# A nanobody against the RNase III domain of Francisella philomiragia

The starting design was a 119-residue nanobody, modelled against a largely helical face of the RNase III domain of ribonuclease 3 from Francisella philomiragia subsp. philomiragia.

Target: YSRLYKILGYSFKNYTLLVRALTHRSKTKKNYERLEFLGDSILGFVIAEVLYMEFPDLAEGKLSQIRSKLVKGVTLANLALNFKLDEYIILGASEQGGHKREKILEDVFEAIIGAIYLDSD

Starting nanobody: EVQLVESGGGLVQPGGSLRLSCAASGRTFIIGPMGWFRQAPGQEREFVALIVRFDGDTDYSDSAKGRFTISRDNAKNTVYLQMNSLKPEDTGVYFCAALLIFHPSKFYWGQGTQVTVSS

Folding the sequences together gives this model.
Amino acid sequence: YSRLYKILGYSFKNYTLLVRALTHRSKTKKNYERLEFLGDSILGFVIAEVLYMEFPDLAEGKLSQIRSKLVKGVTLANLALNFKLDEYIILGASEQGGHKREKILEDVFEAIIGAIYLDSD
Amino acid sequence: EVQLVESGGGLVQPGGSLRLSCAASGRTFIIGPMGWFRQAPGQEREFVALIVRFDGDTDYSDSAKGRFTISRDNAKNTVYLQMNSLKPEDTGVYFCAALLIFHPSKFYWGQGTQVTVSS
Repeated sequence: YSRLYKILGYSFKNYTLLVRALTHRSKTKKNYERLEFLGDSILGFVIAEVLYMEFPDLAEGKLSQIRSKLVKGVTLANLALNFKLDEYIILGASEQGGHKREKILEDVFEAIIGAIYLDSD
Repeated sequence: EVQLVESGGGLVQPGGSLRLSCAASGRTFIIGPMGWFRQAPGQEREFVALIVRFDGDTDYSDSAKGRFTISRDNAKNTVYLQMNSLKPEDTGVYFCAALLIFHPSKFYWGQGTQVTVSS
């Protein structure tokens, strides 16, 4: 995983967290879904915090509009492709060929964020 | 690491036009949105416009809406701000910004370009 660590700018201490974040439910019970749940919340928090700090002149309604534009599934899926995550996604037989599906890419991107959070303390 | 360089500022008469450019370099693949902020002397920095890099969705401040247009060239990692119908109150330093959507999320800022609108 050394190439992926360089692209992410983070090196996992617990590689089991990384493997889990990359694993679709079609492959195994120990997959990315719980990490995605955590990562979605972390991403929402850090984006809201950055908008609060950097847009002091904007009301809540405008901040909410901007946040929703920044975290759309298409945006997260394209960032996942830029991080080459499609090359590392682990799929089961029933999902083979789905490494570039928008929903899977979005979910893996969020799961990686959740995994980094747990691994980095 | 991402670096942002603004250009295109200058002195212009009221009613005139300017086009600002912001070129991003470095690890640009990590950036989601890019945008423009401005700061007049003695004032807080204020939002002007943003564009989401991947789908081209935009947002504008009330003061910019209808007069300014943000656009992008993803191949050049560059965003533009076309400013029309300029007014003296548009005077200030215009900063380019880019947001990393990752953990941790981070804003990258340019050093700014001066825009002066006066008779």

Residues are numbered sequentially along each chain, without an antibody scheme. The nanobody's CDR3 lay on a hydrophobic patch that included target Ile47, Phe109 and Ile113, while CDR1 rested against target Ile7, Asn82 and Phe83. Aspartates in CDR2 formed salt bridges with target Lys62, Lys69 and Lys72, and framework aromatics covered the region around target Phe55.

Nothing was measured in a lab: every structure was predicted, and every effect was judged from the computed interface. Each mutant was compared with the parent sequence, meaning the best design up to that point.

## I30S and F107M

With I30S in CDR1 and F107M in CDR3, computed binding went up. Ser30 still touched target Phe83, as isoleucine had. Met107 kept the phenylalanine's contacts with target Glu54 and Phe55 but gave up Val50, which the binder's Leu99 picked up. A slimmer, flexible side chain may have let CDR3 settle, though neither mutation can be credited alone. Both entered the parent sequence.

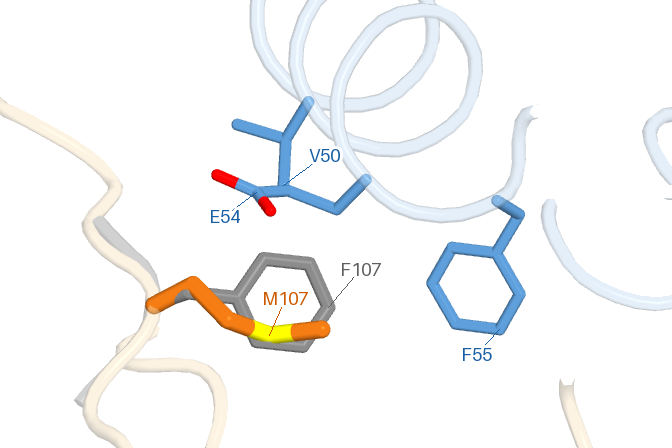
F107M beside target Val50, Glu54 and Phe55, with the old side chain gray, the new one orange and the target's residues blue. Here and below, any dashes link polar atoms that lie close in one sampled model; the text goes by what most predictions agree on, which may be fewer bonds.

## T58A

The CDR2 mutation T58A was predicted to weaken binding. The backbone of Thr58 had hydrogen-bonded to target Lys69, whereas Ala58 only grazed it. Alanine has the same backbone atoms, so the branched threonine probably helped hold the strand in position. Small gains elsewhere did not compensate, and threonine stayed.

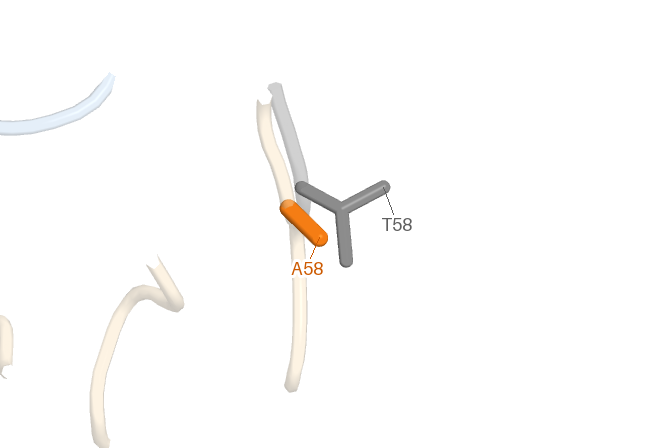
T58A, with no target residue close enough to be drawn.

## F54G and M107L

Pairing F54G in CDR2 with M107L in CDR3 sent computed binding sharply down. Phe54 had lain across target Thr75, Asn78 and Leu79; glycine made no lasting contact. Leu107 kept target Glu54 but lost Phe55, and the salt bridge from binder Asp55 to target Lys72 disappeared. Glycine may have loosened CDR2, but leucine could share the blame. The mutant was dropped.

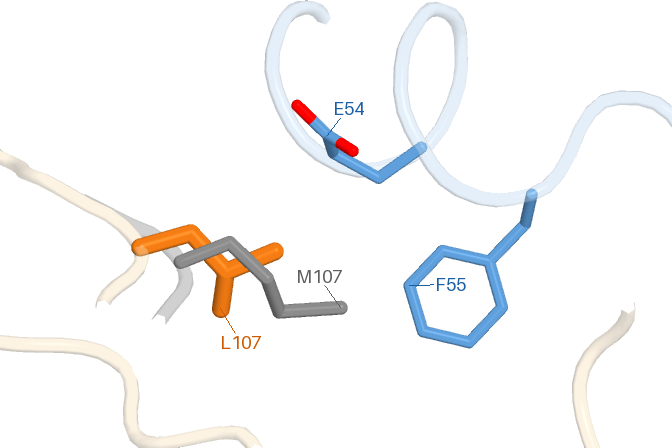
M107L next to target Glu54 and Phe55.

## P104T

P104T, in CDR3, ranked higher. Proline had made no steady contact, and threonine only brushed target Val46, but the neighbouring binder Ser105 now packed against target Val50. The benefit was probably indirect, with the loop fitting better once freed from proline's ring. Thr104 joined the parent sequence.

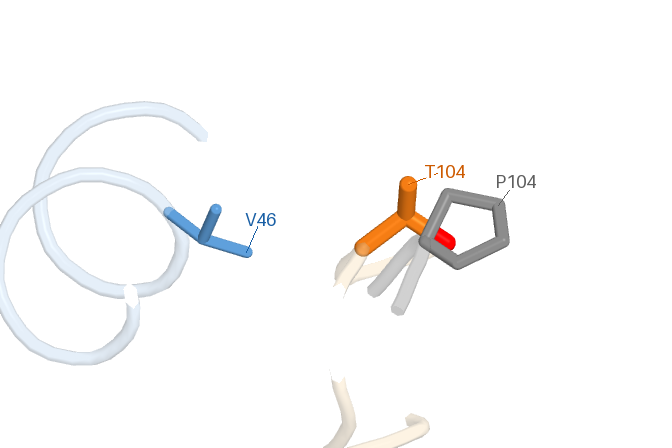
P104T near target Val46.

## L99V and F102M

Two CDR3 mutations, L99V and F102M, were together predicted to diminish binding. Valine hardly reached target Val50, on which leucine had rested. Phe102 had filled a pocket of target Leu8, Phe83, Phe109, Ile112, Ile113 and Ile116, of which methionine kept only the phenylalanines. Both positions remained hydrophobic, so lost reach and coverage seem the likely cost. Neither was kept.

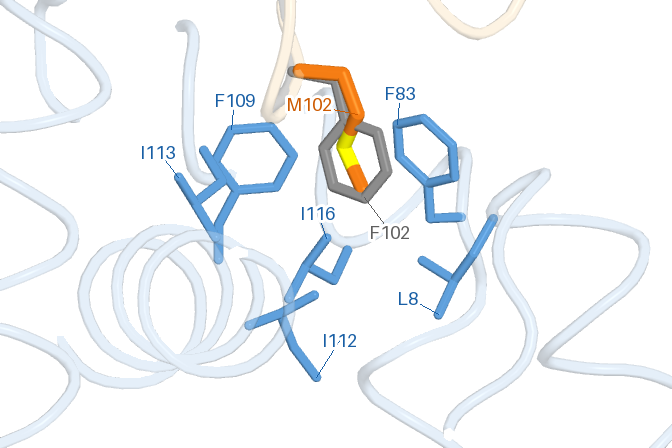
F102M among target Leu8, Phe83, Phe109, Ile112, Ile113 and Ile116.

## F54A and H103Y

Computed binding held about level with F54A in CDR2 and H103Y in CDR3. Alanine lost the ring's contacts with target Thr75, Asn78 and Leu79, but binder Val52 and Arg53 picked up target Thr75 and Val74, respectively. Tyr103 kept histidine's contacts with target Ile113 and Ile116 and added Tyr10. These gains may have covered for the missing ring. The parent sequence stood.

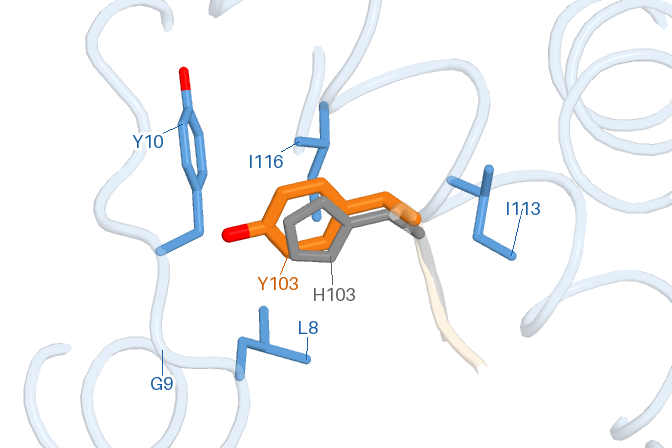
H103Y beside target Tyr10, Ile113 and Ile116.

## D55S and L99T

The mutant carrying D55S in CDR2 and L99T in CDR3 ranked far lower. Asp55 had paired with target Lys72 and touched Val74, while Leu99 had packed against target Val50. The model could no longer place the nanobody reliably, so no new contacts could be read. Removing a complementary charge and making a hydrophobic contact polar are both plausible causes. Both mutations were discarded.

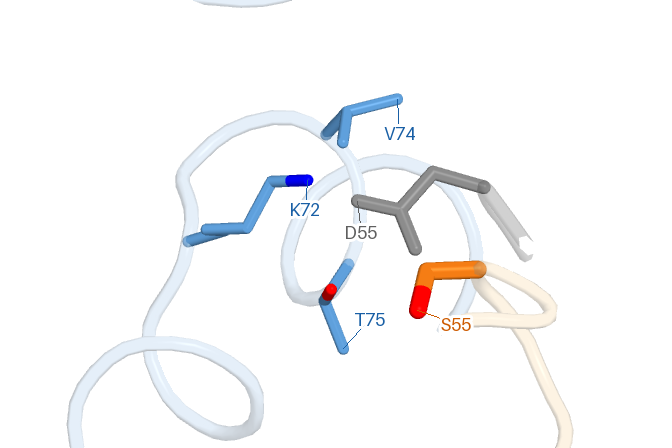
D55S with target Lys72, Val74 and Thr75.

## V52P and I101L

V52P in CDR2, combined with I101L in CDR3, was predicted to weaken binding greatly. Proline lost valine's contact with target Lys69. Ile101 had reached target Ile47, Leu70 and Leu79, but leucine held only Leu79. Proline may have distorted CDR2, and leucine, although the same size as isoleucine, branches differently and may have fitted poorly. The parent sequence was retained.

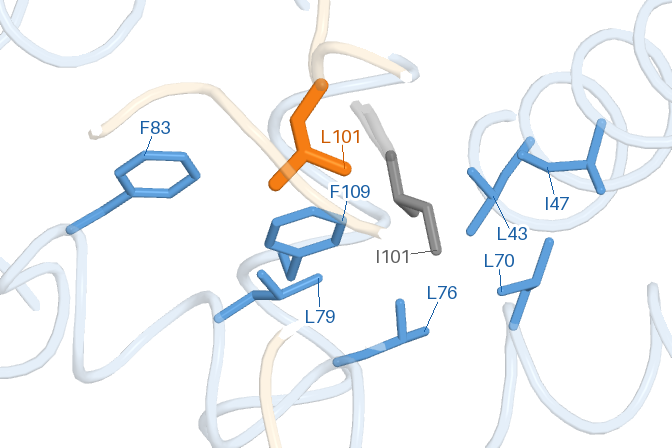
I101L among target Ile47, Leu70, Leu79 and their neighbours.

## F54R and D59P

Computed binding went down steeply with F54R and D59P, both in CDR2. Arginine made no steady contact where phenylalanine had packed. Pro59 touched target Lys69 but lost aspartate's salt bridges to Lys62 and Lys69. The whole nanobody shifted, and its Phe29 left target Ile7 and Asn82. Adding positive charge and removing negative charge probably suited this lysine-rich surface badly, and proline may also have strained the backbone. Neither mutation went forward.

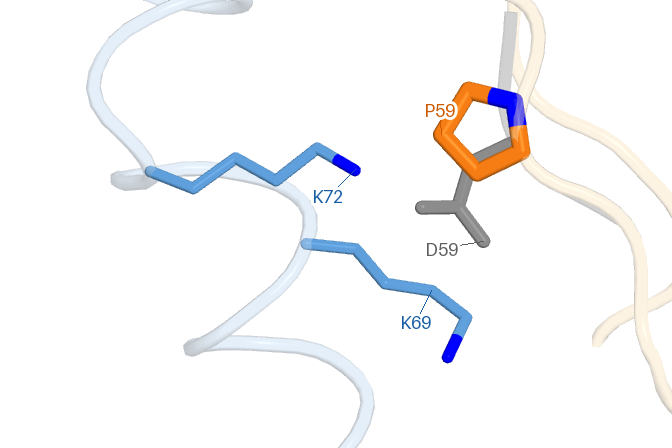
D59P near target Lys69 and Lys72, with the old binder laid onto the new pose.

## F29S and S30F

Exchanging neighbours in CDR1, F29S and S30F, left the ranking about the same. Ser29 kept the backbone hydrogen bond to target Asn82 but lost the ring's packing on Ile7 and Phe83. Phe30 touched target Phe83, as serine had. The relocated ring may have offset the loss, or this loop may simply be tolerant. The swap was not adopted.

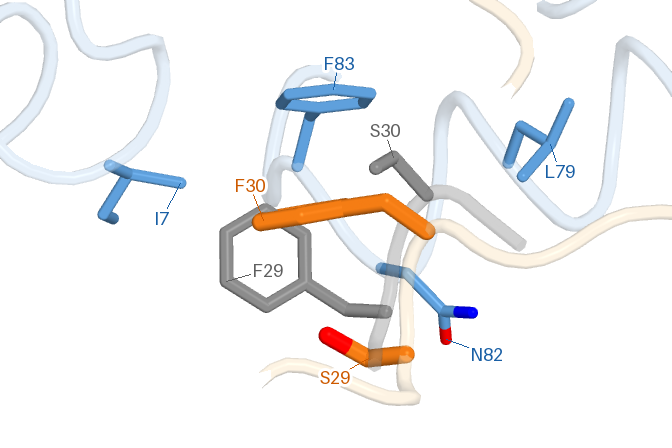
F29S and S30F beside target Ile7, Leu79, Asn82 and Phe83.

## P33A and F102L

P33A in CDR1 with F102L in CDR3 made no clear difference to predicted binding. Alanine largely let go of target Leu70, which binder Leu99 then reached. Leu102 kept only target Phe83 and Phe109 from the pocket, just as methionine had. Either a smaller hydrophobic residue sufficed there, or a gain from Ala33 masked a loss. The parent sequence did not change.

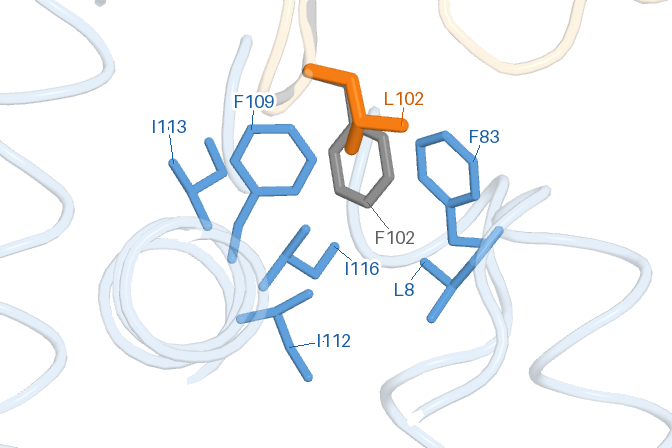
F102L in the pocket of target Leu8, Phe83, Phe109, Ile112, Ile113 and Ile116.

## F54A and F102S

Combining F54A in CDR2 with F102S in CDR3 was predicted to diminish binding. Ala54 again had no steady partner, and the salt bridge from binder Asp55 to target Lys72 was lost. Ser102 merely skimmed target Leu43, Val46 and Ile113. Since F54A had been tolerated in another pairing, the likelier cause was a small polar side chain leaving the hydrophobic pocket unfilled. The mutant was set aside.

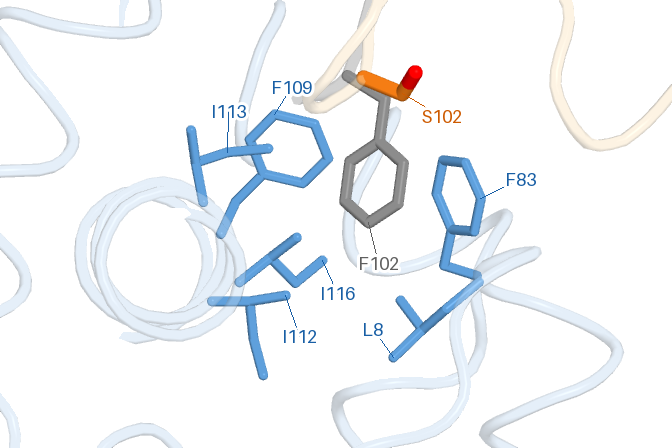
F102S with target Leu8, Phe83, Phe109, Ile112, Ile113 and Ile116.

## R27K and S30G

The CDR1 pair R27K and S30G ranked about level with the parent sequence. Lysine lost arginine's hydrogen bonds to the backbone of target Lys6 and Ile7, and glycine only grazed target Leu79 and Phe83. The old contacts apparently contributed little, and the mutations were not carried forward.

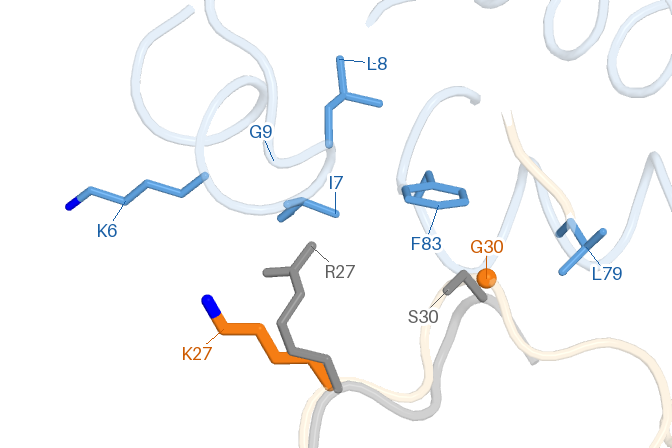
S30G and R27K near target Lys6, Ile7, Leu79 and Phe83.

## R27Q and S105F

With R27Q in CDR1 and S105F in CDR3, computed binding went down. Glutamine lost the hydrogen bonds to the target backbone, as lysine had without evident cost. Ser105 had touched target Val46 and Val50; phenylalanine reached Leu43, Val46, Ile47 and Ile113 but lost Val50. Contacts also shifted in CDR1 and CDR2, suggesting that the bulky ring unsettled the fit despite its wider reach. Neither was retained.

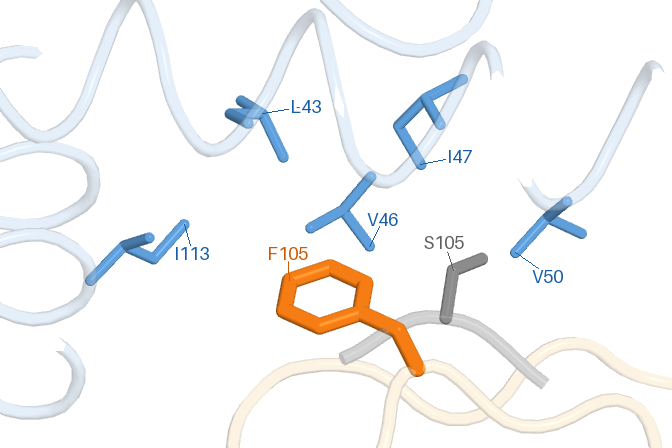
S105F against target Leu43, Val46, Ile47, Val50 and Ile113.

## H103Y

On its own, H103Y in CDR3 left computed binding essentially unchanged. Tyrosine packed against target Ile113 and Ile116 like histidine, this time without reaching Tyr10. Either ring seemed adequate, which suggests that F54A had also been roughly neutral when paired with it. Histidine stayed.

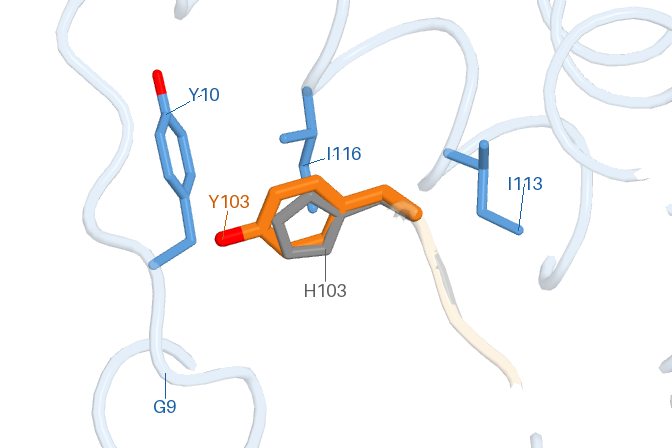
H103Y near target Gly9, Tyr10, Ile113 and Ile116.

## P33A and S105A

P33A in CDR1 together with S105A in CDR3 was predicted to boost binding. As before, Ala33 scarcely touched target Leu70, and binder Leu99 took up that contact. Ala105 kept serine's contacts with target Val46 and Val50, without placing a hydroxyl against these nonpolar side chains. That chemistry plausibly helped, although the two mutations were not tested singly. Both entered the parent sequence.

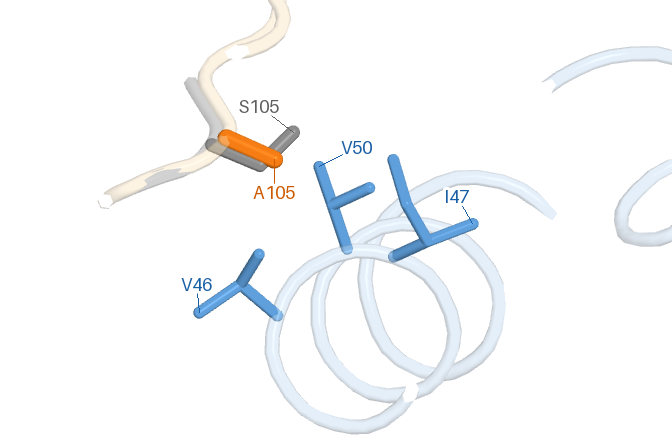
S105A beside target Val46, Ile47 and Val50.

## T104V

T104V, in CDR3, was predicted neither to strengthen nor to weaken binding appreciably. Valine brushed target Val46 as lightly as threonine had. The hydroxyl therefore seemed unimportant, consistent with the earlier gain having come from replacing proline. Threonine was kept.

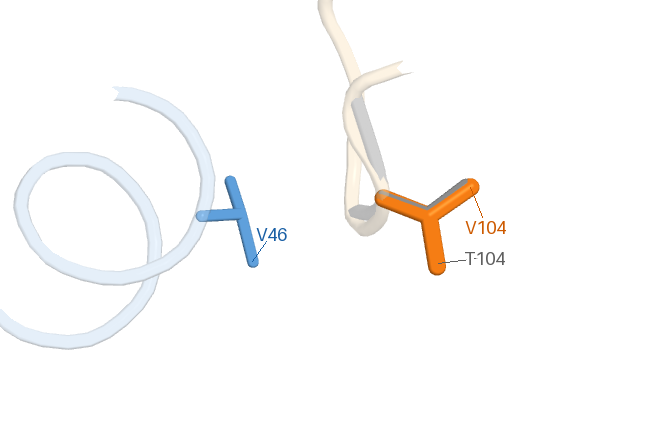
T104V near target Val46.

## The resulting design

The best design carried I30S, P33A, P104T, S105A and F107M. It ranked far higher than the start, with a confidently predicted interface.

Final nanobody: EVQLVESGGGLVQPGGSLRLSCAASGRTFSIGAMGWFRQAPGQEREFVALIVRFDGDTDYSDSAKGRFTISRDNAKNTVYLQMNSLKPEDTGVYFCAALLIFHTAKMYWGQGTQVTVSS

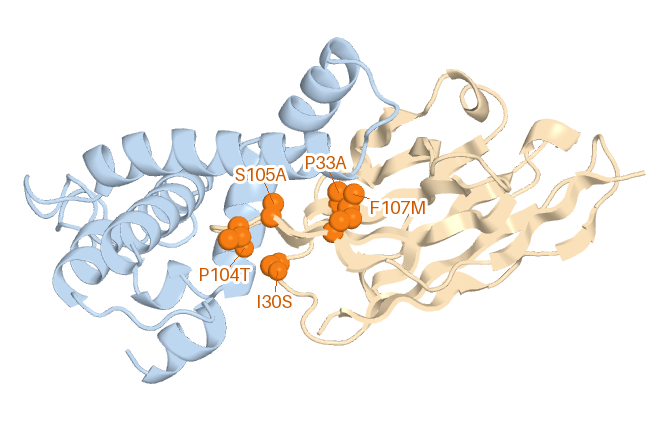
The whole final complex, with the target pale blue, the binder pale orange and the side chains that differ from the start as orange spheres.

## What this target wants from a binder

The predictions favored a closely fitted hydrophobic CDR3, with Leu99 spanning target Val50 and Leu70, Ile101 against target Ile47, Leu70 and Leu79, and Phe102 in the pocket around target Phe83 and Phe109. Leucine at binder position 102 was tolerated in one pairing. Either histidine or tyrosine served at 103, threonine or valine did better than proline at 104, and the best design had a small alanine at 105 and a flexible methionine at 107.

Opposite target Lys62, Lys69 and Lys72, the predictions favored keeping CDR2 acidic, with Asp55, Asp57 and Asp59, and keeping Thr58 for its apparent support of the backbone. Framework Phe37, Phe47 and Trp109 covered target Glu54 and Phe55 in both the starting and final designs, though they were never varied. CDR1 was more forgiving, and the binder's Phe54 could apparently give way to alanine.

The changes to avoid were those that accompanied lower predicted binding: proline, glycine or added positive charge in CDR2, loss of its aspartates, shorter or polar residues at 99, a polar residue at 102, leucine at 101 or 107, and bulk at 105. Most came in pairs, so their individual costs remain inferences.